The target is methylmalonyl-CoA mutase.

Target sequence: MNRPIRVLIAKVGLDGHDRGAKVIASFLRDAGMEVIYSGLRQTPQMVVNTALQEDVDVIGVSILSGAHMTVFSKLIELLKEKGMTDVLLTGGGIIPDADMKKLNEMGVGKLFIPGTNTDEVIDYIRKWVETNRPA

Starting binder sequence: GYREELERTKREIRRAKKEYERKLAEAPKSEYERIINEFNREMKRLVREIMRIGREVRETGAEEEVSEEDLYEAMVLLQNVFLDVLEDYLRRRQ

Structure prediction before any mutation:
Amino acid sequence: MNRPIRVLIAKVGLDGHDRGAKVIASFLRDAGMEVIYSGLRQTPQMVVNTALQEDVDVIGVSILSGAHMTVFSKLIELLKEKGMTDVLLTGGGIIPDADMKKLNEMGVGKLFIPGTNTDEVIDYIRKWVETNRPA
Amino acid sequence: GYREELERTKREIRRAKKEYERKLAEAPKSEYERIINEFNREMKRLVREIMRIGREVRETGAEEEVSEEDLYEAMVLLQNVFLDVLEDYLRRRQ
């Protein structure tokens, strides 16, 4: 990998709590990644359009509202429609283990809960991009 | 009941903030990684407790006791405490 990993961090839906998204954006930037923060209350369509326009490697979604099944399902559907299956869709929040499993089966990457070490998130992103998006 | 369990969980979250901020303030830097790892394990336990309460409320139809809004509020509290302590750790580690 001879270029910075580009990550879009997004808050989707009506969730107005963006502190976690801003903190993770800062950690990813400190790790040498290029991070675009989309702002609050994005729709899945807006997120995918930005990801395409910015040519990102990763979409990270921060969500606390309990709408994770709906949001991630729609994002995967849109990524497939646009031929963007080589973009990592990942994220975090308070997500039940059974729902994580269902989302993984649909093509969503690893999902994280509070208490996860930030190095674990960084290492996951680096390994995934190295494997699936060679320069 | 479930409201009492959720309020206990919220008190544990607030207590963890005070406990771990104090531990970081009093300990030598050589202990910081151990302290933050303990804190992270405690946060994961409390996340699971909120999720358990939510699951059981839905399974038993007790939504009048603990609403989805009550669960969301507890999740926000937990995330804020997690970030407060994490940022304190990072600031002190420098």
């Amino acid at each position: 990998m001879n270029r910075p990993i580009r990550v879009l961090i997004a808050k989707v839906g009506l969730d107005g709590h963006d502190r976690g998204a801003k903190v993770i954006a800062s950690f990813l930037r400190d790790a040498g990644m290029e991070v675009i923060y989309s702002g609050l209350r994005q729709t899945p369509q807006m997120v995918v359009n930005t990801a395409l326009q910015e040519d990102v490697d990763v979409i990270g979604v921060s969500i606390l509202s309990g709408a994770h099944m709906t949001v991630f399902s729609k994002l995967i559907e849109l990524l497939k429609e646009k031929g963007m299956t080589d973009v990592l869709l990942t994220g975090g929040g308070i997500i039940p283990d059974a729902d994580m499993k269902k989302l993984n089966e649909m093509g969503v990457g690893k999902l994280f809960i509070p208490g996860t070490n930030t190095d674990e998130v960084i290492d996951y992103i680096r390994k995934w991009v190295e494997t699936n998006r060679p320069a | 009941g479930y409201r009492e369990e959720l309020e206990r969980t919220k008190r544990e979250i607030r207590r963890a903030k005070k406990e771990y901020e104090r531990k970081l303030a009093e300990a030598p830097k050589s202990e910081y990684e151990r302290i933050i790892n303990e804190f992270n394990r405690e946060m994961k336990r409390l996340v699971r407790e909120i999720m358990r309460i939510g699951r059981e409320v839905r399974e038993t139809g007790a939504e009048e006791e603990v609403s989805e809004e009550d669960l969301y509020e507890a999740m926000v509290l937990l995330q804020n405490v997690f970030l407060d302590v994490l940022e304190d750790y990072l600031r002190r580690r420098q």

Nothing here is measured in a lab: the structures are computed, and each effect is judged from the predicted interface.

## Candidate 1: K44L

With K44L in its second helix, the binder is predicted to bind far worse than the starting design. The lysine lies against target I113 and G115, and with leucine there the binder can no longer be placed reliably. A hydrophobic neighbour on the target apparently does not make leucine a good fit. The starting design remains the parent, the best design so far and the basis for the next candidate.

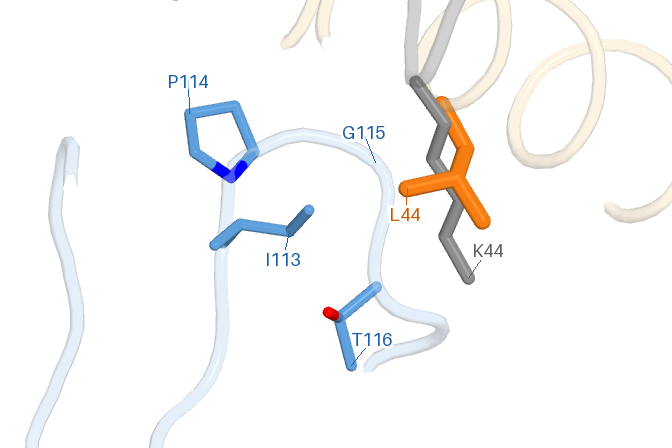
K44L beside target I113, P114, G115 and T116, with the old side chain in gray, the new one in orange and target residues in blue. In every panel, a dashed line is a polar contact in that particular model; a bond that most other predictions lack is treated as absent in the text.

## Candidate 2: N40E and Y72N

Pairing N40E in helix 2 with Y72N in helix 3 makes predicted binding much weaker. In the parent, N40 rests on target G115, while Y72 hydrogen-bonds to target D15 and H17 and leans on L64 and S65. The candidate has no dependable binding pose, and this comparison cannot say which substitution is responsible. Neither is kept.

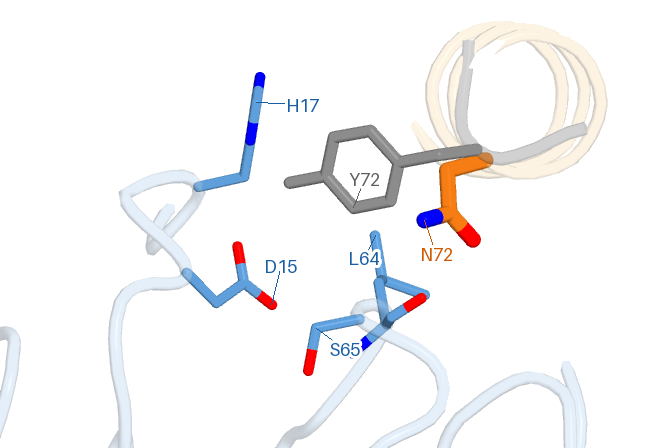
Y72N, overlaid on the parent's pose, near target D15, H17, L64 and S65.

## Candidate 3: L83E

L83E, in helix 3, is predicted to be tolerated. The leucine sits against target R19, G20 and V23. Glutamate gives up V23 but hydrogen-bonds to target H17 and the backbone of G20, and several contacts shift elsewhere. New polar interactions may roughly offset the lost hydrophobic one. With no net gain, the parent keeps L83.

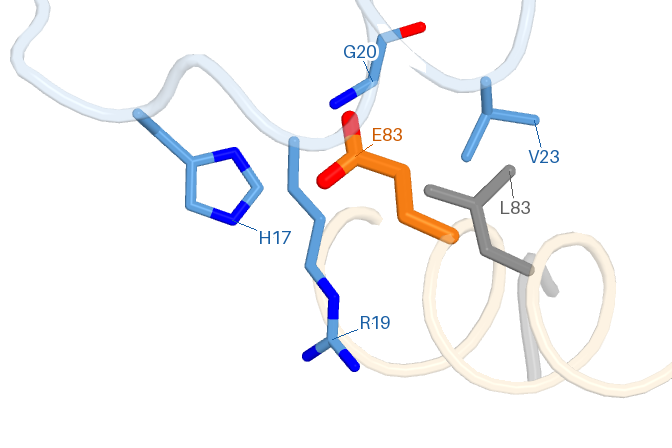
L83E with target H17, R19, G20 and V23.

## Candidate 4: L78F

Predicted affinity falls with L78F in helix 3. The leucine meets the ring of target P114, whereas the phenylalanine version yields no trustworthy complex. Both side chains are hydrophobic, so the likelier problem is shape: a broad, rigid ring may not fit where leucine does. L78 stays.

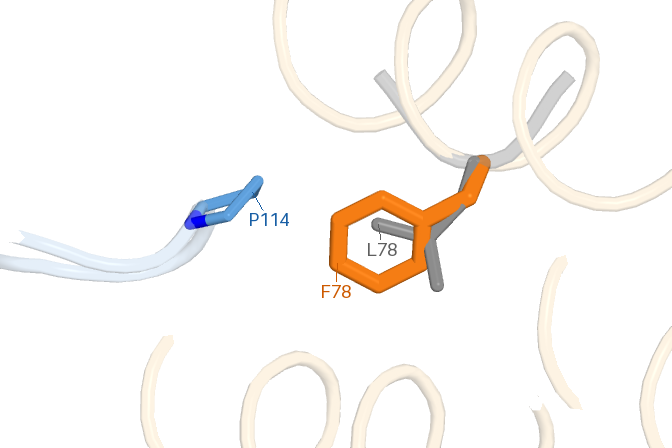
L78F next to target P114.

## Candidate 5: M75W and L90M

Together, M75W and L90M are expected to reduce affinity. They lie toward opposite ends of helix 3, where M75 touches target I94 and L90 touches target F27. Tryptophan could crowd the first site, or flexible methionine could cover the second less well, but the candidate's placement is too uncertain to tell. The parent is unchanged.

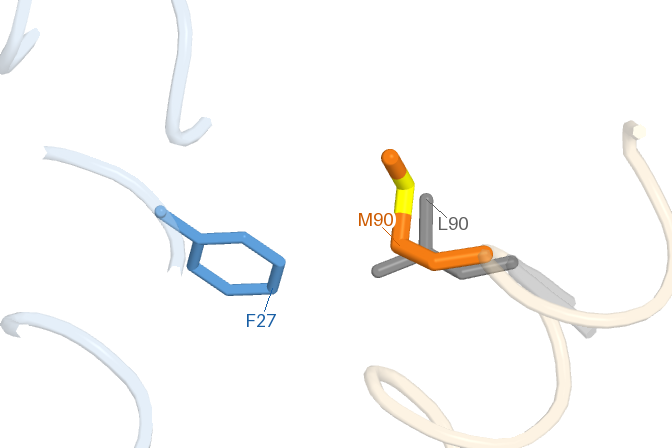
L90M, overlaid on the parent's pose, beside target F27.

## Candidate 6: E33K

The charge reversal E33K, in helix 2, is predicted to bind far better. Neither side chain makes a steady contact with the target here. Elsewhere, binder L86 settles against target V23 and T118, and binder N80 loses its backbone hydrogen bond to target R19.

These contacts do not readily explain so large a change. One possibility is longer-range electrostatics, since lysine should suit the acidic target residue D119 better than glutamate does. This candidate becomes the parent.

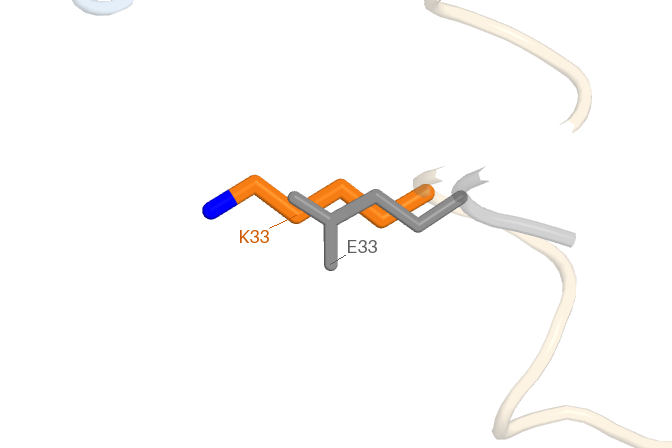
E33K on the binder, with no target residue close enough to be drawn.

## Candidate 7: Y72W

Enlarging an aromatic residue in helix 3 with Y72W weakens predicted binding. In the current parent, Y72 simply lies against target L64, and tryptophan does the same. Binder K33 even gains a salt bridge to target D119, so the contacts leave the decline unexplained. Y72 is retained.

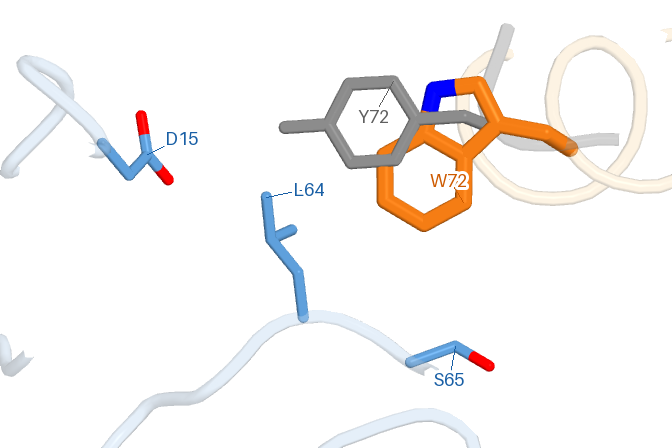
Y72W with target D15, L64 and S65.

## Candidate 8: V47R

Predicted affinity rises with V47R in helix 2. Valine nestles among target I94, I113 and P114. Arginine keeps the I113 contact, hydrogen-bonds to the backbone of target I95 and forms a salt bridge with target D97. Its long stem seems able to cover hydrophobic surface while its charged tip reaches polar partners.

The surroundings adjust too: binder Y72 and V76 now touch target I94 as binder M51 leaves it, and binder K33 pairs with target D119. V47R joins E33K in the parent.

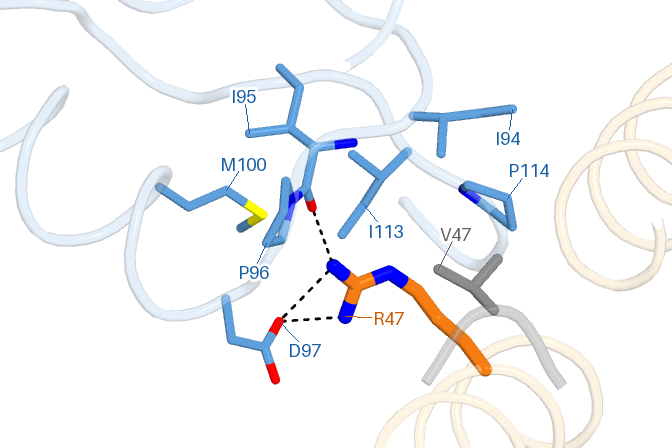
V47R among target I94, I95, P96, D97, I113 and P114.

## Candidate 9: R47N

At the same position, R47N is predicted to be highly damaging. Short, neutral asparagine only grazes target I113 and P114, and it loses both the salt bridge to target D97 and the hydrogen bond to the I95 backbone. Binder Y72 and V76 also come away from target I94. Polarity alone appears to be a poor substitute for arginine, which stays.

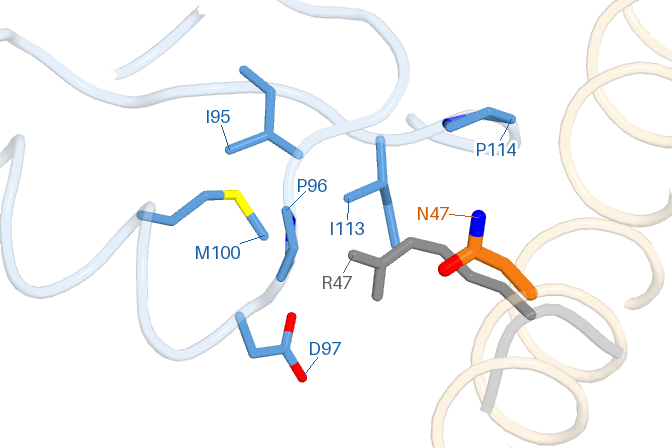
R47N with target I95, D97, I113 and P114.

## Candidate 10: R93K

R93K, at the end of helix 3, leaves predicted affinity about the same. Arginine lies against target F27 and forms a salt bridge with target D30, while lysine keeps only the salt bridge. This suggests that the F27 contact from this position adds little. The parent keeps R93.

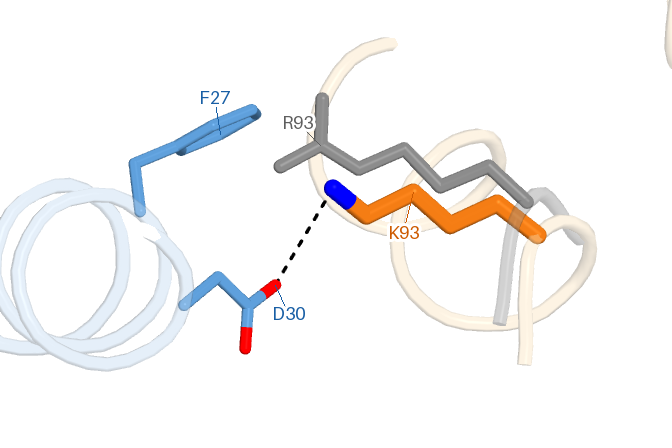
R93K beside target F27 and D30.

## Candidate 11: V76L and D84E

The conservative helix 3 substitutions V76L and D84E are predicted to be tolerated as a pair. Although larger than valine, L76 makes only glancing contact with target I94. E84 preserves the salt bridge that aspartate makes to target R19, whose flexible side chain can presumably meet either acid. Binder R93 loses its salt bridge to target D30 without an evident net cost. Neither substitution is carried forward.

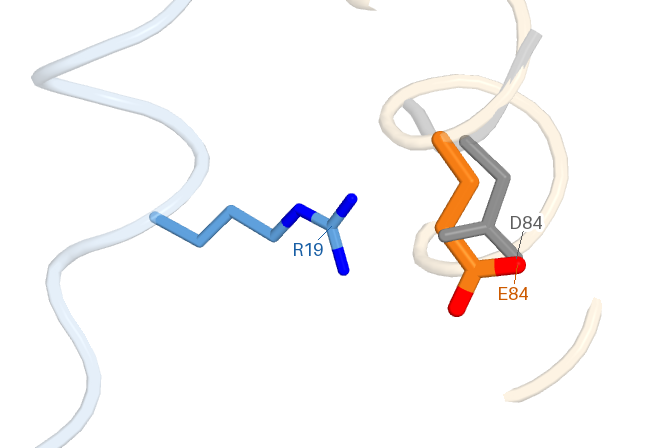
D84E next to target R19.

## Candidate 12: K44Y and R93Y

Predicted affinity falls sharply when K44Y in helix 2 is combined with R93Y in helix 3. Where K44 rests on target G115, tyrosine merely brushes the target loop from I113 to G115. Y93 holds on to neither target F27 nor D30. The K44L result makes position 44 a suspect, but both substitutions remove a positive charge and either could matter. Both are dropped.

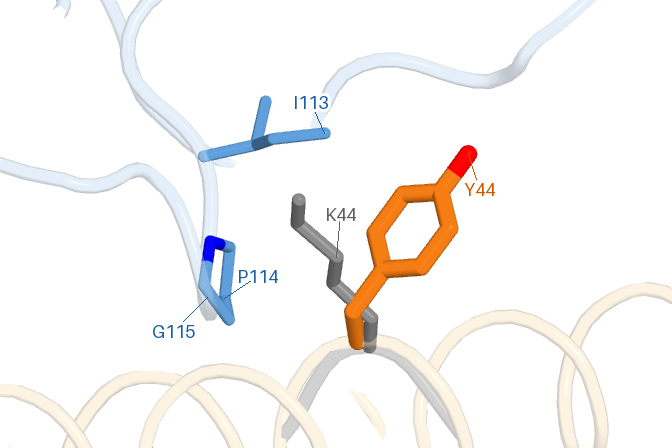
K44Y with target I113, P114 and G115.

## Candidate 13: Y72N

On its own, Y72N is predicted to bind about as well as the parent. Tyrosine here touches target S65 and I94, while asparagine makes no lasting contact, so the ring looks dispensable. That casts suspicion on N40E in candidate 2, though the parent and the tyrosine's contacts have both changed since then. Y72 remains in place.

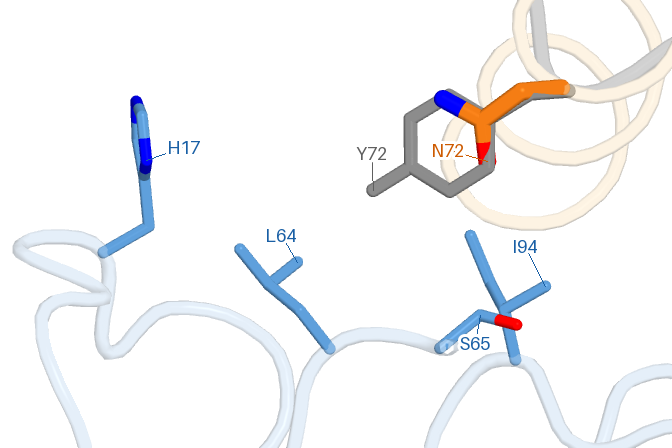
Y72N near target H17, L64, S65 and I94.

## Candidate 14: L83K and E87Q

L83K and E87Q, a turn apart on helix 3, are expected to reduce affinity greatly. In the parent, L83 covers target R19, G20 and V23, and E87 forms a salt bridge with that same arginine. The candidate has no reliable pose and is set aside. Adding a positive charge beside target R19 while removing a negative one is a plausible cause. That would fit the tolerance for L83E, although the two substitutions are not separated here.

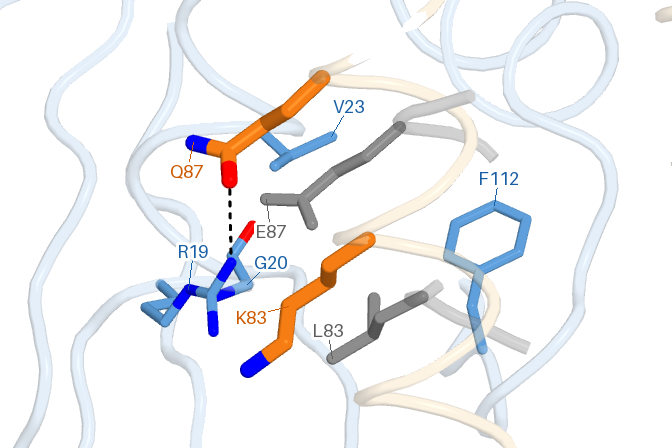
L83K and E87Q with target R19, G20, V23 and F112.

## Candidate 15: F82W

Predicted binding hardly changes with F82W in helix 3. Phenylalanine lies along the target loop from F112 to G115, and tryptophan shifts that footprint to run from I113 to T116. Either flat ring seems able to cover this proline- and glycine-containing stretch. The parent keeps F82.

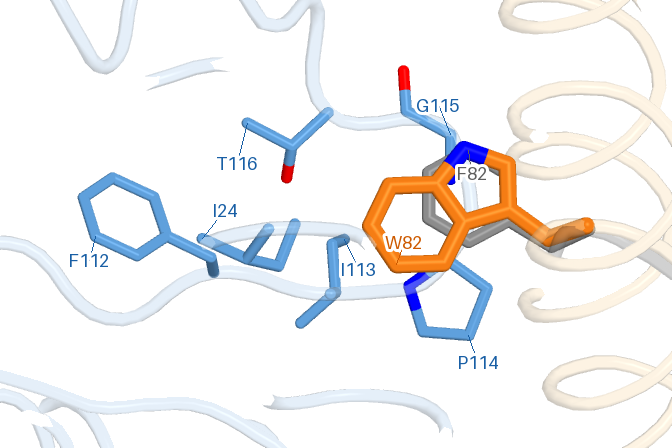
F82W beside target F112, I113, P114, G115 and T116.

## Candidate 16: N40H and Q79W

Combining N40H in helix 2 with Q79W in helix 3 is expected to leave affinity much as it is. Histidine extends the contact with target G115 to T116 and N117. Where Q79 only skims the target, tryptophan presses against its L64, G93, I94 and the stretch from F112 to P114. The added contact brings no predicted benefit, for reasons the contacts do not reveal, and the pair is not adopted.

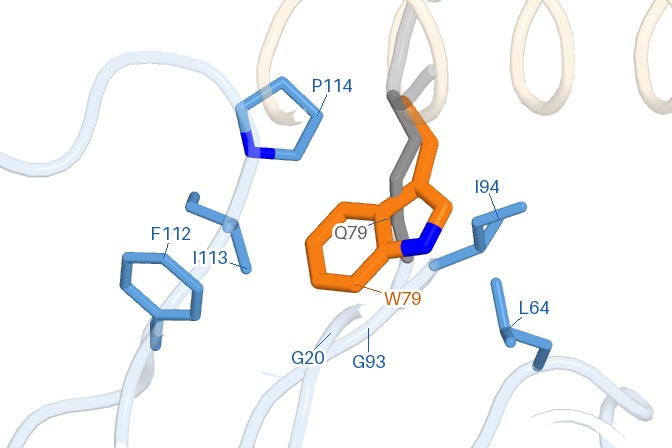
Q79W among target L64, G93, I94, F112, I113 and P114.

## Candidate 17: R47K

With R47K in helix 2, predicted binding is much weaker. Yet lysine reproduces arginine's interactions with the target: the hydrogen bond to the I95 backbone, the salt bridge to D97 and the contact with I113.

The losses appear elsewhere, as binder K33 parts from target D119 and binder Y72 and V76 leave target I94. Arginine's broad, flat tip may help seat the whole binder in a way that charge alone cannot. R47 stays.

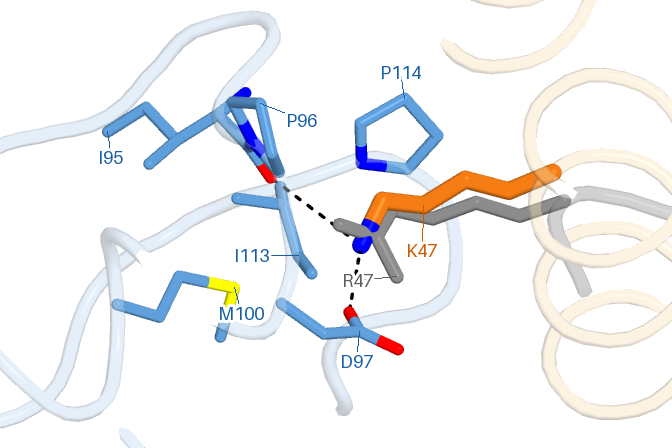
R47K with target I95, D97, I113 and P114.

## Candidate 18: M51E and Q79Y

M51E in helix 2 and Q79Y in helix 3 are together predicted to be advantageous. Tyrosine fits against target L64, G93, I94 and P114, a largely nonpolar patch that glutamine hardly reaches. E51 keeps methionine's contact with target P96 and adds a hydrogen bond to the backbone of target D97, at the price of bringing like charges close together.

Binder R48 gains a salt bridge to target D97, which may ease that repulsion, and binder R47 moves its hydrogen bond to the backbone of target P114. The gain belongs to the pair, and both enter the parent.

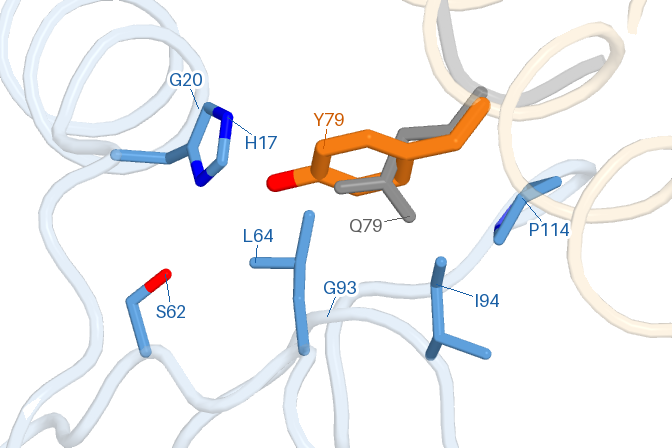
Q79Y among target S62, L64, G93, I94 and P114.

## Candidate 19: E51D

Shortening the helix 2 acid with E51D leaves predicted affinity essentially unchanged. Aspartate loses the close fit against target P96 and D97 and the backbone hydrogen bond, yet stays near the negative charge of D97. Those glutamate contacts therefore seem to contribute little. This hints at a role for Y79 in the previous gain without isolating it. The parent keeps E51.

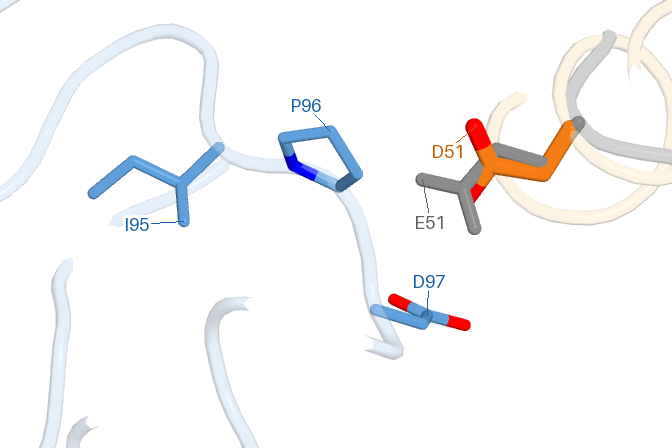
E51D beside target I95, P96 and D97.

## The best design

Candidate 18 ranks highest. It carries E33K, V47R, M51E and Q79Y, has a confidently modelled interface, and is predicted to bind far better than the starting design.

Final binder sequence: GYREELERTKREIRRAKKEYERKLAEAPKSEYKRIINEFNREMKRLRREIERIGREVRETGAEEEVSEEDLYEAMVLLYNVFLDVLEDYLRRRQ

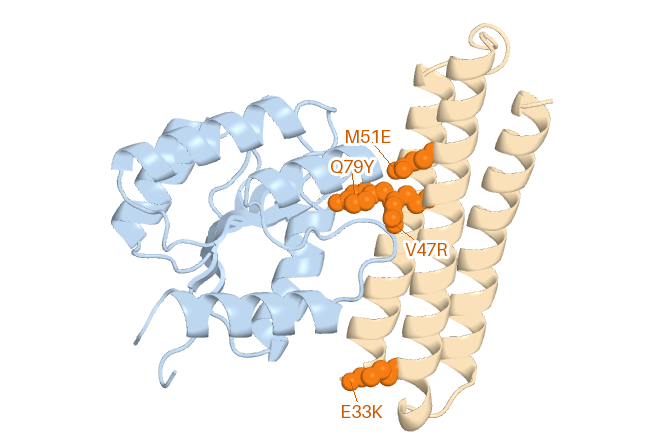
The final complex, with the target in pale blue, the binder in pale orange and the side chains that differ from the start as orange spheres.

## What this target wants from a binder

On helix 2, the predictions favor positive charge facing the target's acids: lysine at 33 near target D119, and arginine at 47, joined by R48, near target D97. Position 47 is particular, since both lysine and asparagine are predicted to be very damaging. Binder K44 is also worth keeping, even though it has no steady contact in the final model.

On helix 3, they favor hydrophobic and aromatic side chains over the target's loops: M75 on target I94, L78 on target P114, and phenylalanine or tryptophan at 82. Tyrosine at 79 is favored in combination with an acid at 51. Farther along, binder L83, L86, Y89 and L90 cover the target helix bearing V23 and F27, while acids at binder 84 and 87 pair with target R19.

There is room for asparagine at 72, glutamate at 83 or lysine at 93, each tolerated alone in the parent where it is tried. The predictions argue against leucine at 44, tryptophan at 72 and phenylalanine at 78. Less specifically, because they come from paired substitutions, they also warn against an acid at 40, M75W with L90M, and a more positive surface opposite target R19.